The starting design was a nanobody that sat against an AraC family transcriptional regulator from Flavobacterium, with CDR2 reaching across helical and loop surfaces and CDR3 lying alongside. All structures and binding outcomes here were computed by a predictive model, and none was measured.

Target: MFLRTEIFPRTILAGNSIKMSFADNRSFELWSGFMPKRKKLANVRRNDLFSLQTYPKGFDFSDATREFTKWAGAAVNPEAEIPEDFKSIEIPEGKYAVFLHVGSGQTAAITFGHIFNHWLPNSGFELDDRPHFEILGAKYKNNDPDSEEEIFIPIR

Starting nanobody: QVQLQESGGGLVQAGGSLRLSCAASGRTDSIVAMGWFRQAPGKEREFVATIGSFFGATYYTDSVKGRFTISRDNAKNTVYLQMNSLKPDDTAVYYCAASNDLYYRLSRPESYDYWGQGTQVTVSS

Modelled complex:
């Protein structure tokens, strides 16, 4: 589960975003719109895809109706021209706690529950006000219990 | 393969309180949300409240906000619905539900994979 802490470099993500809540999860709509268009991104830095969340300041994680923004995208070179179909967002350089999730998307909530209800309170770290994200790399498999992805939690 | 067992239903006077419990057993490690629905005679099953595994985030239908509180005891794999200031319109069979998929709307019954048999709540005027 917990792998390491890491300083993640400043990264430009190009992709699409959607507003959603825990009670009204629009991830399928977001990814269905992004995946057919992703080939238009010519200057990607890595093959991995990013699932990213930005939470408003003072976000109440205990209220499932609170809106946040979810992104689906890929890391691009800083000088890359972003096609009109996409927007960009910066992941500022910073320290992350990195976790391995093994399993399908259905079991990801259990991994997140462990991180936020057990690991983080006992870690000596606090959440930082930066994007949260998952990296969907070579071992990621859609709807597969053997799928692997890395979860990046911003800490200070 | 999850089994859900409700308890705590009964008869109560308007203005009173009741606490429902739902104990989950079996493959509970895949459950990402648990909640309550209710069904009055001749009506469709209606969403009441849900609590997620992620942050324990809660969501309530508007008619119960401020009166009902959903909570969870992870050690017992049990969720509770504390019902205060009960009204005759709260009379229904209350069903516990559990989901192992958060990609859908939690107010929709279709988002839930497992259901209990229900417990009757009757609020007398």
């Amino acid at each position: 589960m917990f792998l390491r802490t890491e300083i993640f470099p400043r990264t430009i993500l190009a992709g699409n975003s959607i507003k959603m809540s825990f009670a009204d999860n629009r991830s399928f709509e977001l990814w269905s719109g992004f995946m057919p268009k992703r080939k238009k991104l010519a200057n990607v830095r890595r093959n991995d895809l990013f699932s990213l969340q930005t939470y408003p300041k003072g976000f109440d994680f205990s209220d499932a109706t609170r809106e946040f923004t979810k992104w689906a995208g890929a890391a691009v070179n800083p000088e890359a021209e972003i096609p009109e179909d996409f927007k960009s967002i910066e992941i500022p350089e910073g320290k992350y706690a990195v976790f391995l999730h093994v399993g399908s998307g259905q079991t990801a909530a259990i991994t997140f529950g462990h991180i936020f209800n057990h690991w983080l309170p006992n870690s000596g770290f606090e959440l930082d006000d930066r994007p949260h994200f998952e990296i969907l790399g070579a071992k990621y498999k859609n709807n597969d219990p053997d799928s692997e992805e890395e979860i990046f939690i911003p800490i200070r | 393969q999850v089994q859900l067992q409700e308890s705590g239903g009964g008869l109560v006077q308007a203005g009173g309180s009741l606490r429902l419990s739902c104990a989950a057993s079996g493959r509970t490690d895949s459950i990402v949300a648990m909640g309550w629905f209710r069904q009055a005679p001749g009506k469709e099953r209606e969403f009441v409240a849900t609590i997620g595994s992620f942050f324990g985030a809660t969501y309530y239908t508007d008619s119960v906000k401020g009166r009902f509180t959903i909570s969870r005891d992870n050690a017992k794999n049990t969720v509770y619905l504390q019902m205060n200031s009960l009204k005759p319109d709260d009379t229904a069979v209350y069903y516990c539900a559990a989901s192992n998929d958060l990609y859908y709307r939690l107010s929709r019954p279709e988002s839930y994979d497992y259901w209990g048999q229900g417990t009757q709540v009757t609020v007398s005027s």

Numbering runs sequentially along each chain rather than by an antibody scheme. Binder F54 and F55 rested among the target's F22, F61, F112 and F116, while binder T58 paired backbones with target S62 and A64. In CDR3, R105 formed a salt bridge with target D24, and L106 lay against target A23.

The first step set F to G at position 55 and A to G at position 57 against the starting design: a large predicted advantage to the start. Binder F55 had nestled among target F22, F61 and F116, and binder A57 against target S62 and A64. The variant could not be placed reliably, probably because glycine removed that packing and loosened the loop.

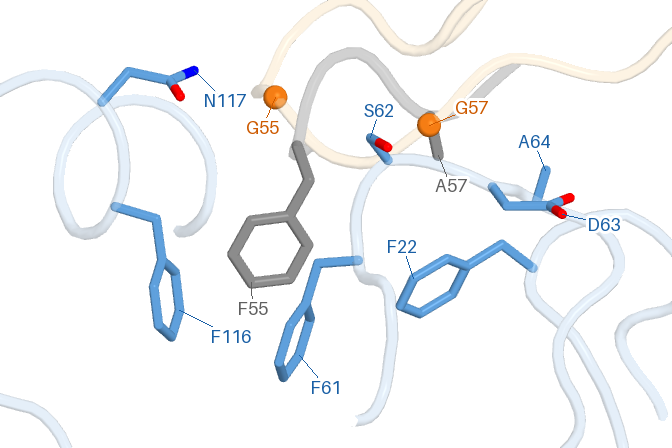
The glycine substitutions at 55 and 57, overlaid on the earlier pose near target F22, F61, S62 and F116, with old side chains gray, new ones orange and target residues blue. These views use one predicted model apiece and draw its polar contacts as dashes; only those that persist from model to model count as bonds in the text.

Modelled with the target, the variant with D to M at position 29 and T to K at position 58 seemed a stronger binder, and both substitutions were kept. M29 packed against target I110, which aspartate had only grazed, plausibly a better match for a nonpolar surface. K58 preserved the backbone pairing but lost threonine's additional hydrogen bond to target S62, and binder A57 gained contact with target F22.

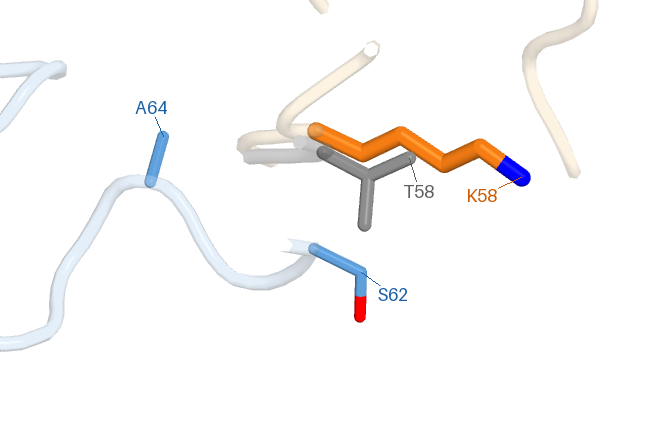
T to K at position 58, beside target S62 and A64.

When F to N at position 54 and R to L at position 105 were applied, predicted binding fell far below the best design so far. The substitutions removed a ring lying on target A108, A109 and F112 and the charge that paired with target D24. Either loss could explain why no dependable pose emerged.

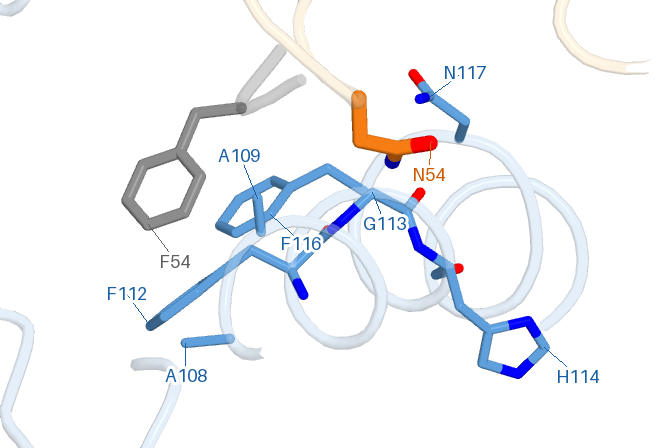
F to N at position 54, overlaid on the earlier pose near target A108, A109 and F112.

The binder bearing K to R at position 58, Y to W at position 104 and L to T at position 106 was predicted to underperform badly. Its placement was uncertain. Arginine conserved the charge, but tryptophan added bulk near target A23 and N25, and threonine may have replaced leucine's packing on A23 poorly.

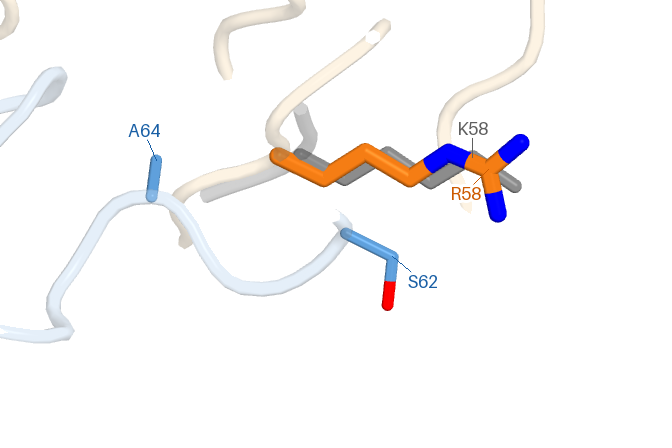
K to R at position 58, beside target S62 and A64.

For M to D at position 29, A to I at position 57 and L to H at position 102, the computed call was far worse. The old residues had met target I110, F22 and A64, and N25, respectively. With no settled pose, lost methionine packing and crowding by isoleucine remained only possibilities.

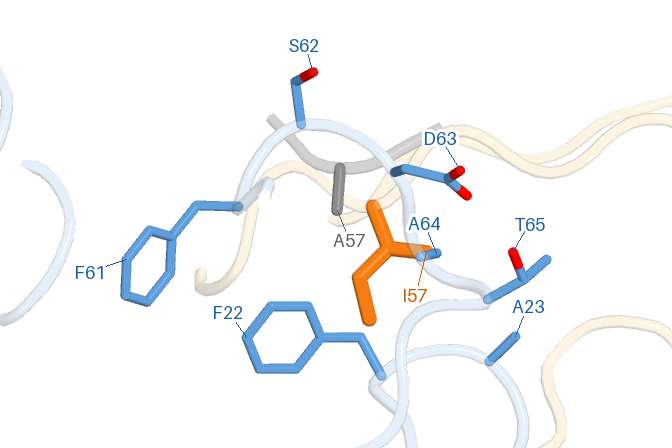
A to I at position 57, overlaid on the earlier pose near target F22, S62 and A64.

F to V at position 54 with Y to Q at position 104, versus the best design so far: predicted advantage to the variant, which was carried forward. V54 still packed against target A109 and F112 and added a backbone hydrogen bond to target N117. Q104 paired backbones with target N25, which tyrosine had merely brushed. Smaller side chains may have let both loops settle closer.

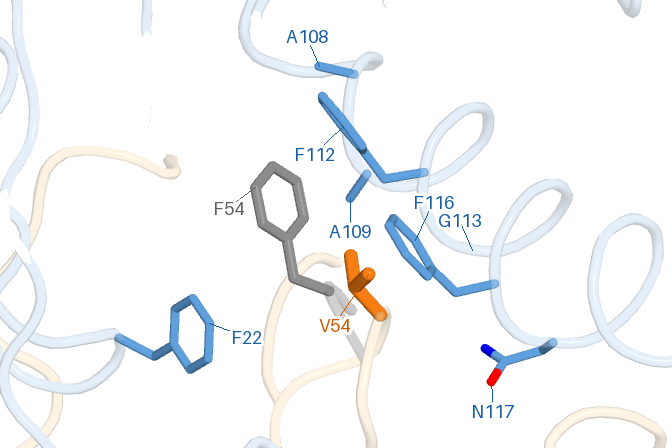
F to V at position 54, among target A109, F112 and N117.

The variant with N to D at position 100, Y to P at position 103 and D to E at position 113 seemed a much weaker binder when modelled. It found no convincing pose. Of the three, only Y103 had made substantial contact, with target S27. Proline, which restricts the backbone and lacks an amide hydrogen, may have distorted CDR3.

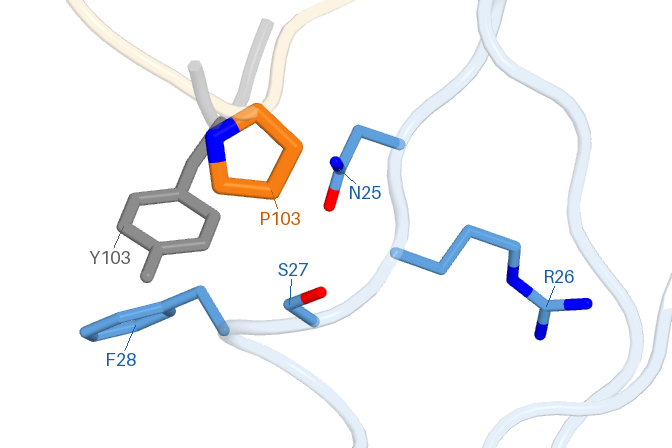
Y to P at position 103, overlaid on the earlier pose near target N25 and S27.

With A to Y at position 57 and L to F at position 106 applied, expected binding dropped steeply. A57 had fitted against target F22, S62 and A64, and L106 against target A23. Both lay at or beside backbone pairings, where rings might not fit, though the modelled complex was too uncertain to show this.

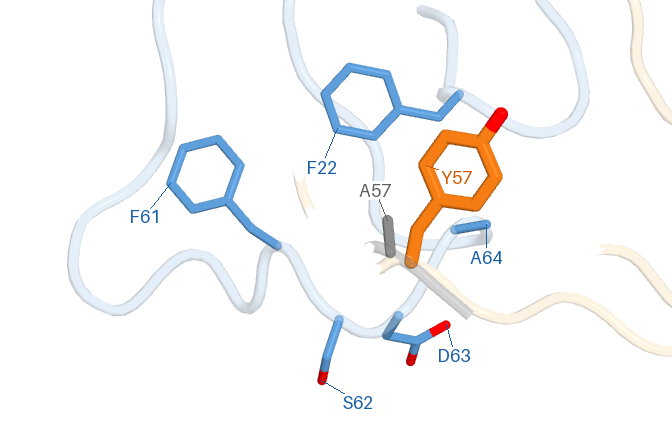
A to Y at position 57, near target F22, S62 and A64.

The binder bearing V to A at position 32, Y to H at position 59 and D to G at position 101 outperformed the best design so far in prediction and replaced it. A32 eased away from target A109, H59 kept tyrosine's contacts with target A23 and T65, and G101 skimmed target G105. The new contacts lay elsewhere: binder V54 reached target G113, binder L102 traded its hydrogen bond to target N25 for packing on Q106, and binder Y103 left target S27 and hydrogen-bonded to the F22 backbone. Glycine may have let CDR3 rearrange, but it was not tested alone.

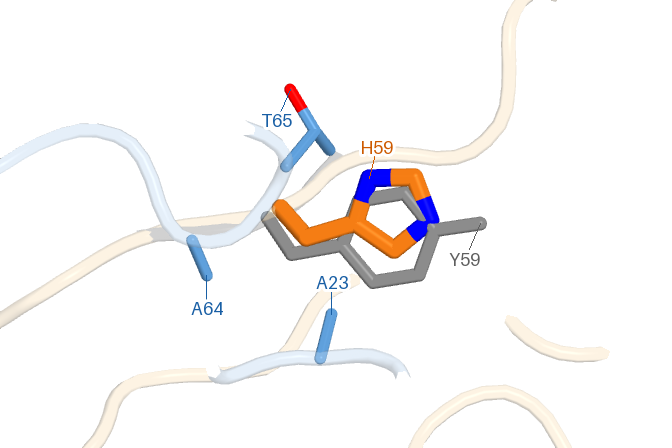
Y to H at position 59, beside target A23 and T65.

For V to T at position 54, F to I at position 55 and L to R at position 106, the predicted call was far worse. No trustworthy pose remained. A hydroxyl near target F112, a missing ring among the target's phenylalanines and a charge beside target A23 could each have spoiled nonpolar packing.

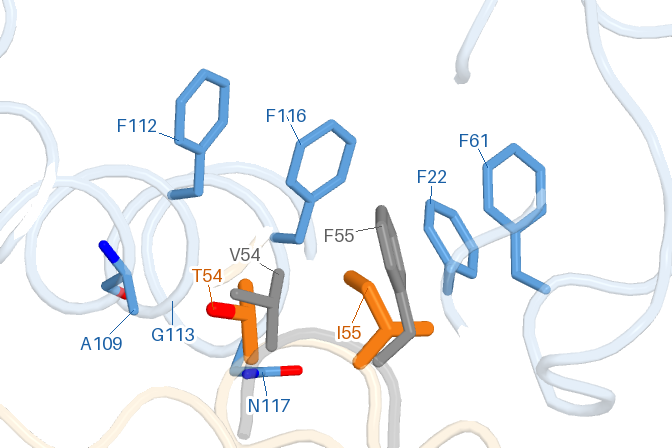
V to T at position 54 and F to I at position 55, overlaid on the earlier pose near target F22, F61, F112 and F116.

S to D at position 30 with G to S at position 56, versus the best design so far: a large predicted advantage to the existing design. Both positions touched the target only lightly, before and after. Yet binder V54 lost target G113, and binder Y103 lost its bond to target F22 and its packing on N25, suggesting an indirect disturbance.

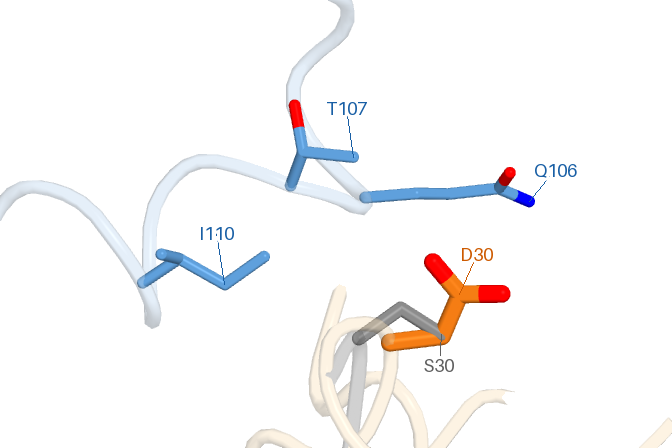
S to D at position 30, near target Q106, T107 and I110.

The modelled variant with S to N at position 53 and L to V at position 106 appeared to bind much more weakly. N53 stayed at the edge of target A109 and N117, and V106 retained leucine's contacts with target A23. Binder Y103 lost its bond to target F22, but the contacts otherwise did little to explain so large a drop.

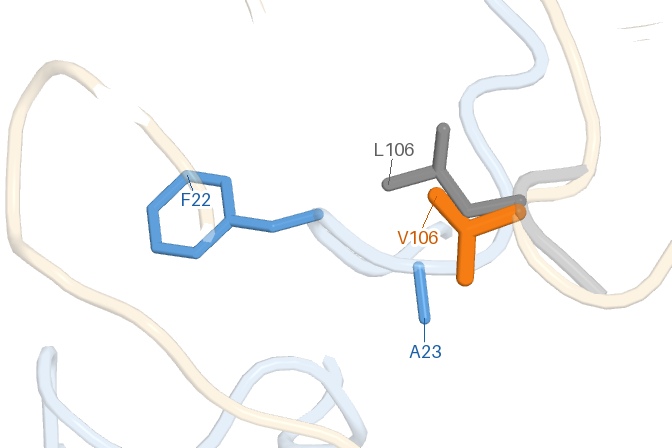
L to V at position 106, beside target F22 and A23.

When M to D at position 29, S to D at position 30 and N to D at position 100 were applied, predicted binding went down. D29 still lay on target I110, and the other two stayed marginal near target Q106. Clustered negative charge perhaps suited this uncharged patch poorly, and binder Y103 again lost its bond to target F22.

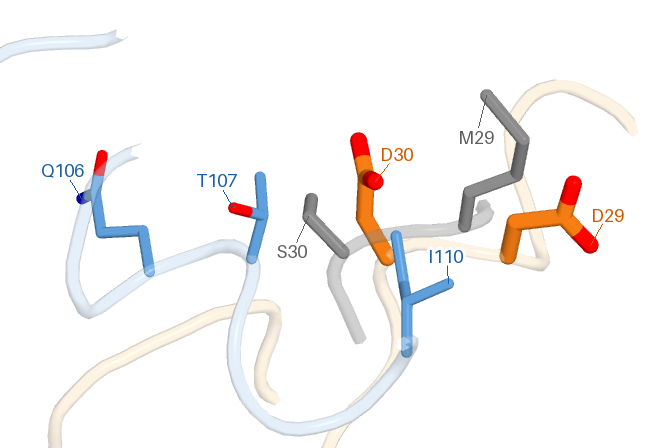
M to D at position 29 and S to D at position 30, near target Q106, T107 and I110.

The binder bearing G to S at position 56 and L to V at position 106 was predicted to underperform. Contacts at both positions were unchanged, but binder Y103 returned to target S27 and gave up its bond to F22, possibly reflecting a shift in CDR3.

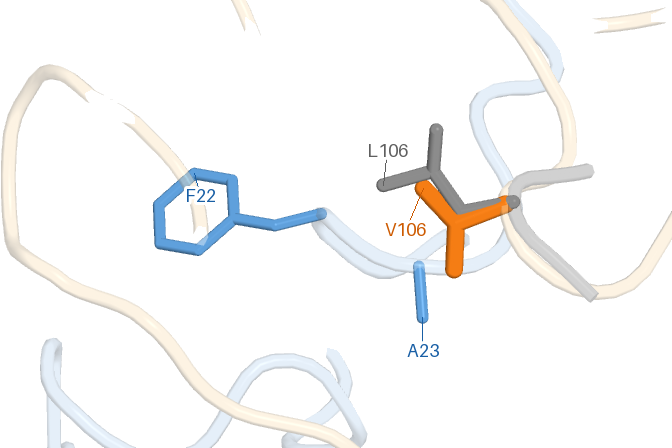
L to V at position 106, with target F22 and A23.

For S to N at position 53 and G to S at position 56, the computed call was far worse. N53 gained hydrogen bonds with target A109 and N117, while S56 only brushed target S62. The new bonds apparently did not offset binder V54 losing target G113 and binder Y103 losing its bond to target F22.

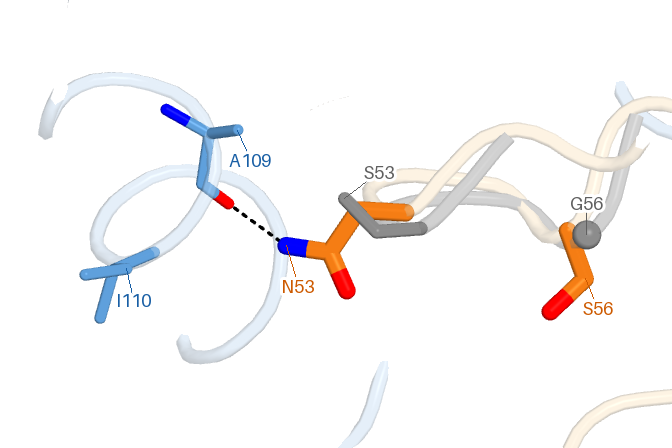
S to N at position 53 and G to S at position 56, with target A109 and I110.

F to L at position 55, N to H at position 100 and R to D at position 105, versus the best design so far: a large predicted disadvantage for the variant. It could not be docked with confidence. Position 100 had been peripheral, but leucine took a ring from the aromatic cluster, and D105 would probably repel target D24.

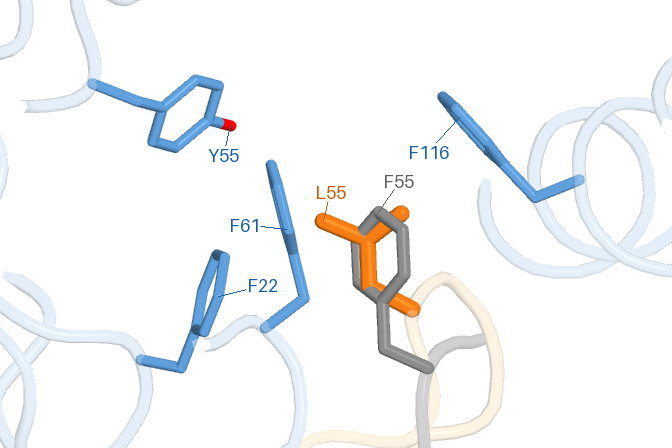
F to L at binder position 55, among target F22, F61 and F116.

Modelled in complex, the variant with G to F at position 52 and N to D at position 100 seemed a weaker binder. F52 made a new contact with target F22, and D100 remained marginal. Binder V54 lost both target G113 and its bond to N117, so the added ring may have displaced it.

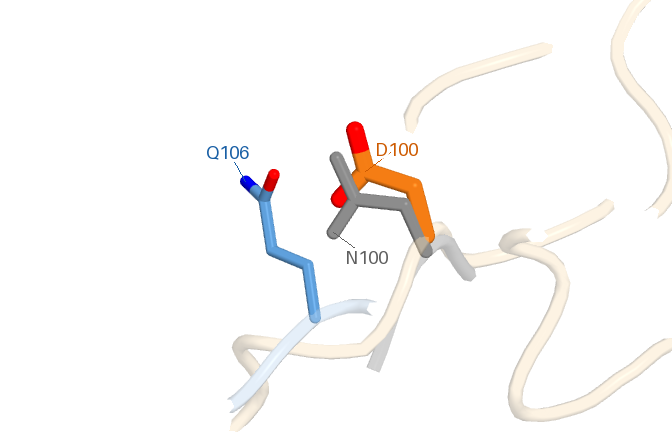
N to D at position 100, beside target Q106.

With A to N at position 57, H to Y at position 59 and Q to R at position 104 applied, predicted binding fell sharply. Positions 57 and 59 kept their partners, but R104 lost the backbone pairing with target N25. The pose shifted, breaking contacts of binder V54, L102 and Y103 with target A109, Q106 and F22, respectively, which likely contributed to the fall.

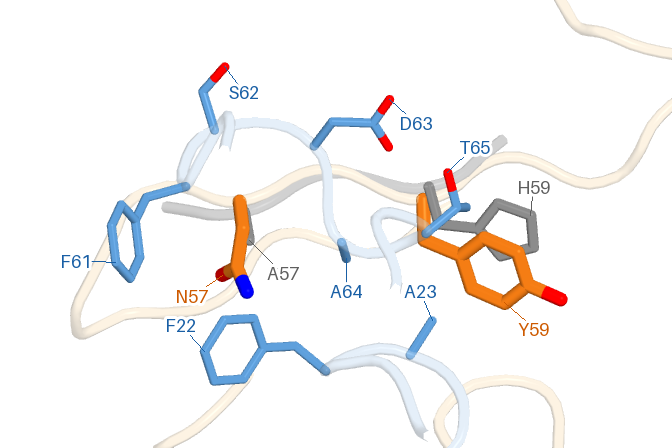
A to N at position 57 and H to Y at position 59, near target A23, S62, A64 and T65.

The best design overall came from the ninth step and was predicted to bind far better than the start. Its substitutions left it with M29, A32, V54, K58, H59, G101 and Q104.

Final nanobody: QVQLQESGGGLVQAGGSLRLSCAASGRTMSIAAMGWFRQAPGKEREFVATIGSVFGAKHYTDSVKGRFTISRDNAKNTVYLQMNSLKPDDTAVYYCAASNGLYQRLSRPESYDYWGQGTQVTVSS

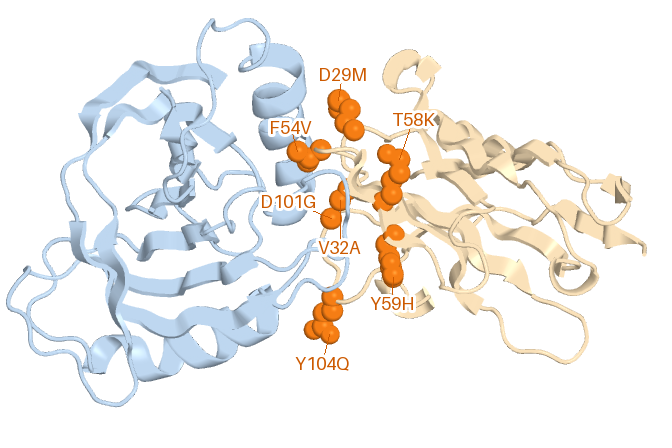
The whole final complex, with the target pale blue, the binder pale orange and side chains that differ from the start as orange spheres.

Because substitutions always came in groups, preferences at single positions remained inferences. In CDR2, the predictions favored phenylalanine at 55 among target F22, F61 and F116, a compact nonpolar residue at 54 against the target helix, and alanine at 57 beside the backbone pairing made by 58. Histidine at 59 covered target A23 and T65, while methionine at 29 in CDR1 suited target I110. In CDR3, they favored leucine at 102 on target Q106, tyrosine at 103 bonded to target F22, glutamine at 104 pairing backbones with target N25, arginine at 105 opposite target D24, and leucine at 106 on target A23.

The predictions disfavored designs with polar residues at binder position 54, no ring at 55, a change of size at 57, or replacements for R105 and L106. They also went against aspartate at 29, 30 or 100 and added bulk at 52, 53 or 56, even where that bulk made a new contact.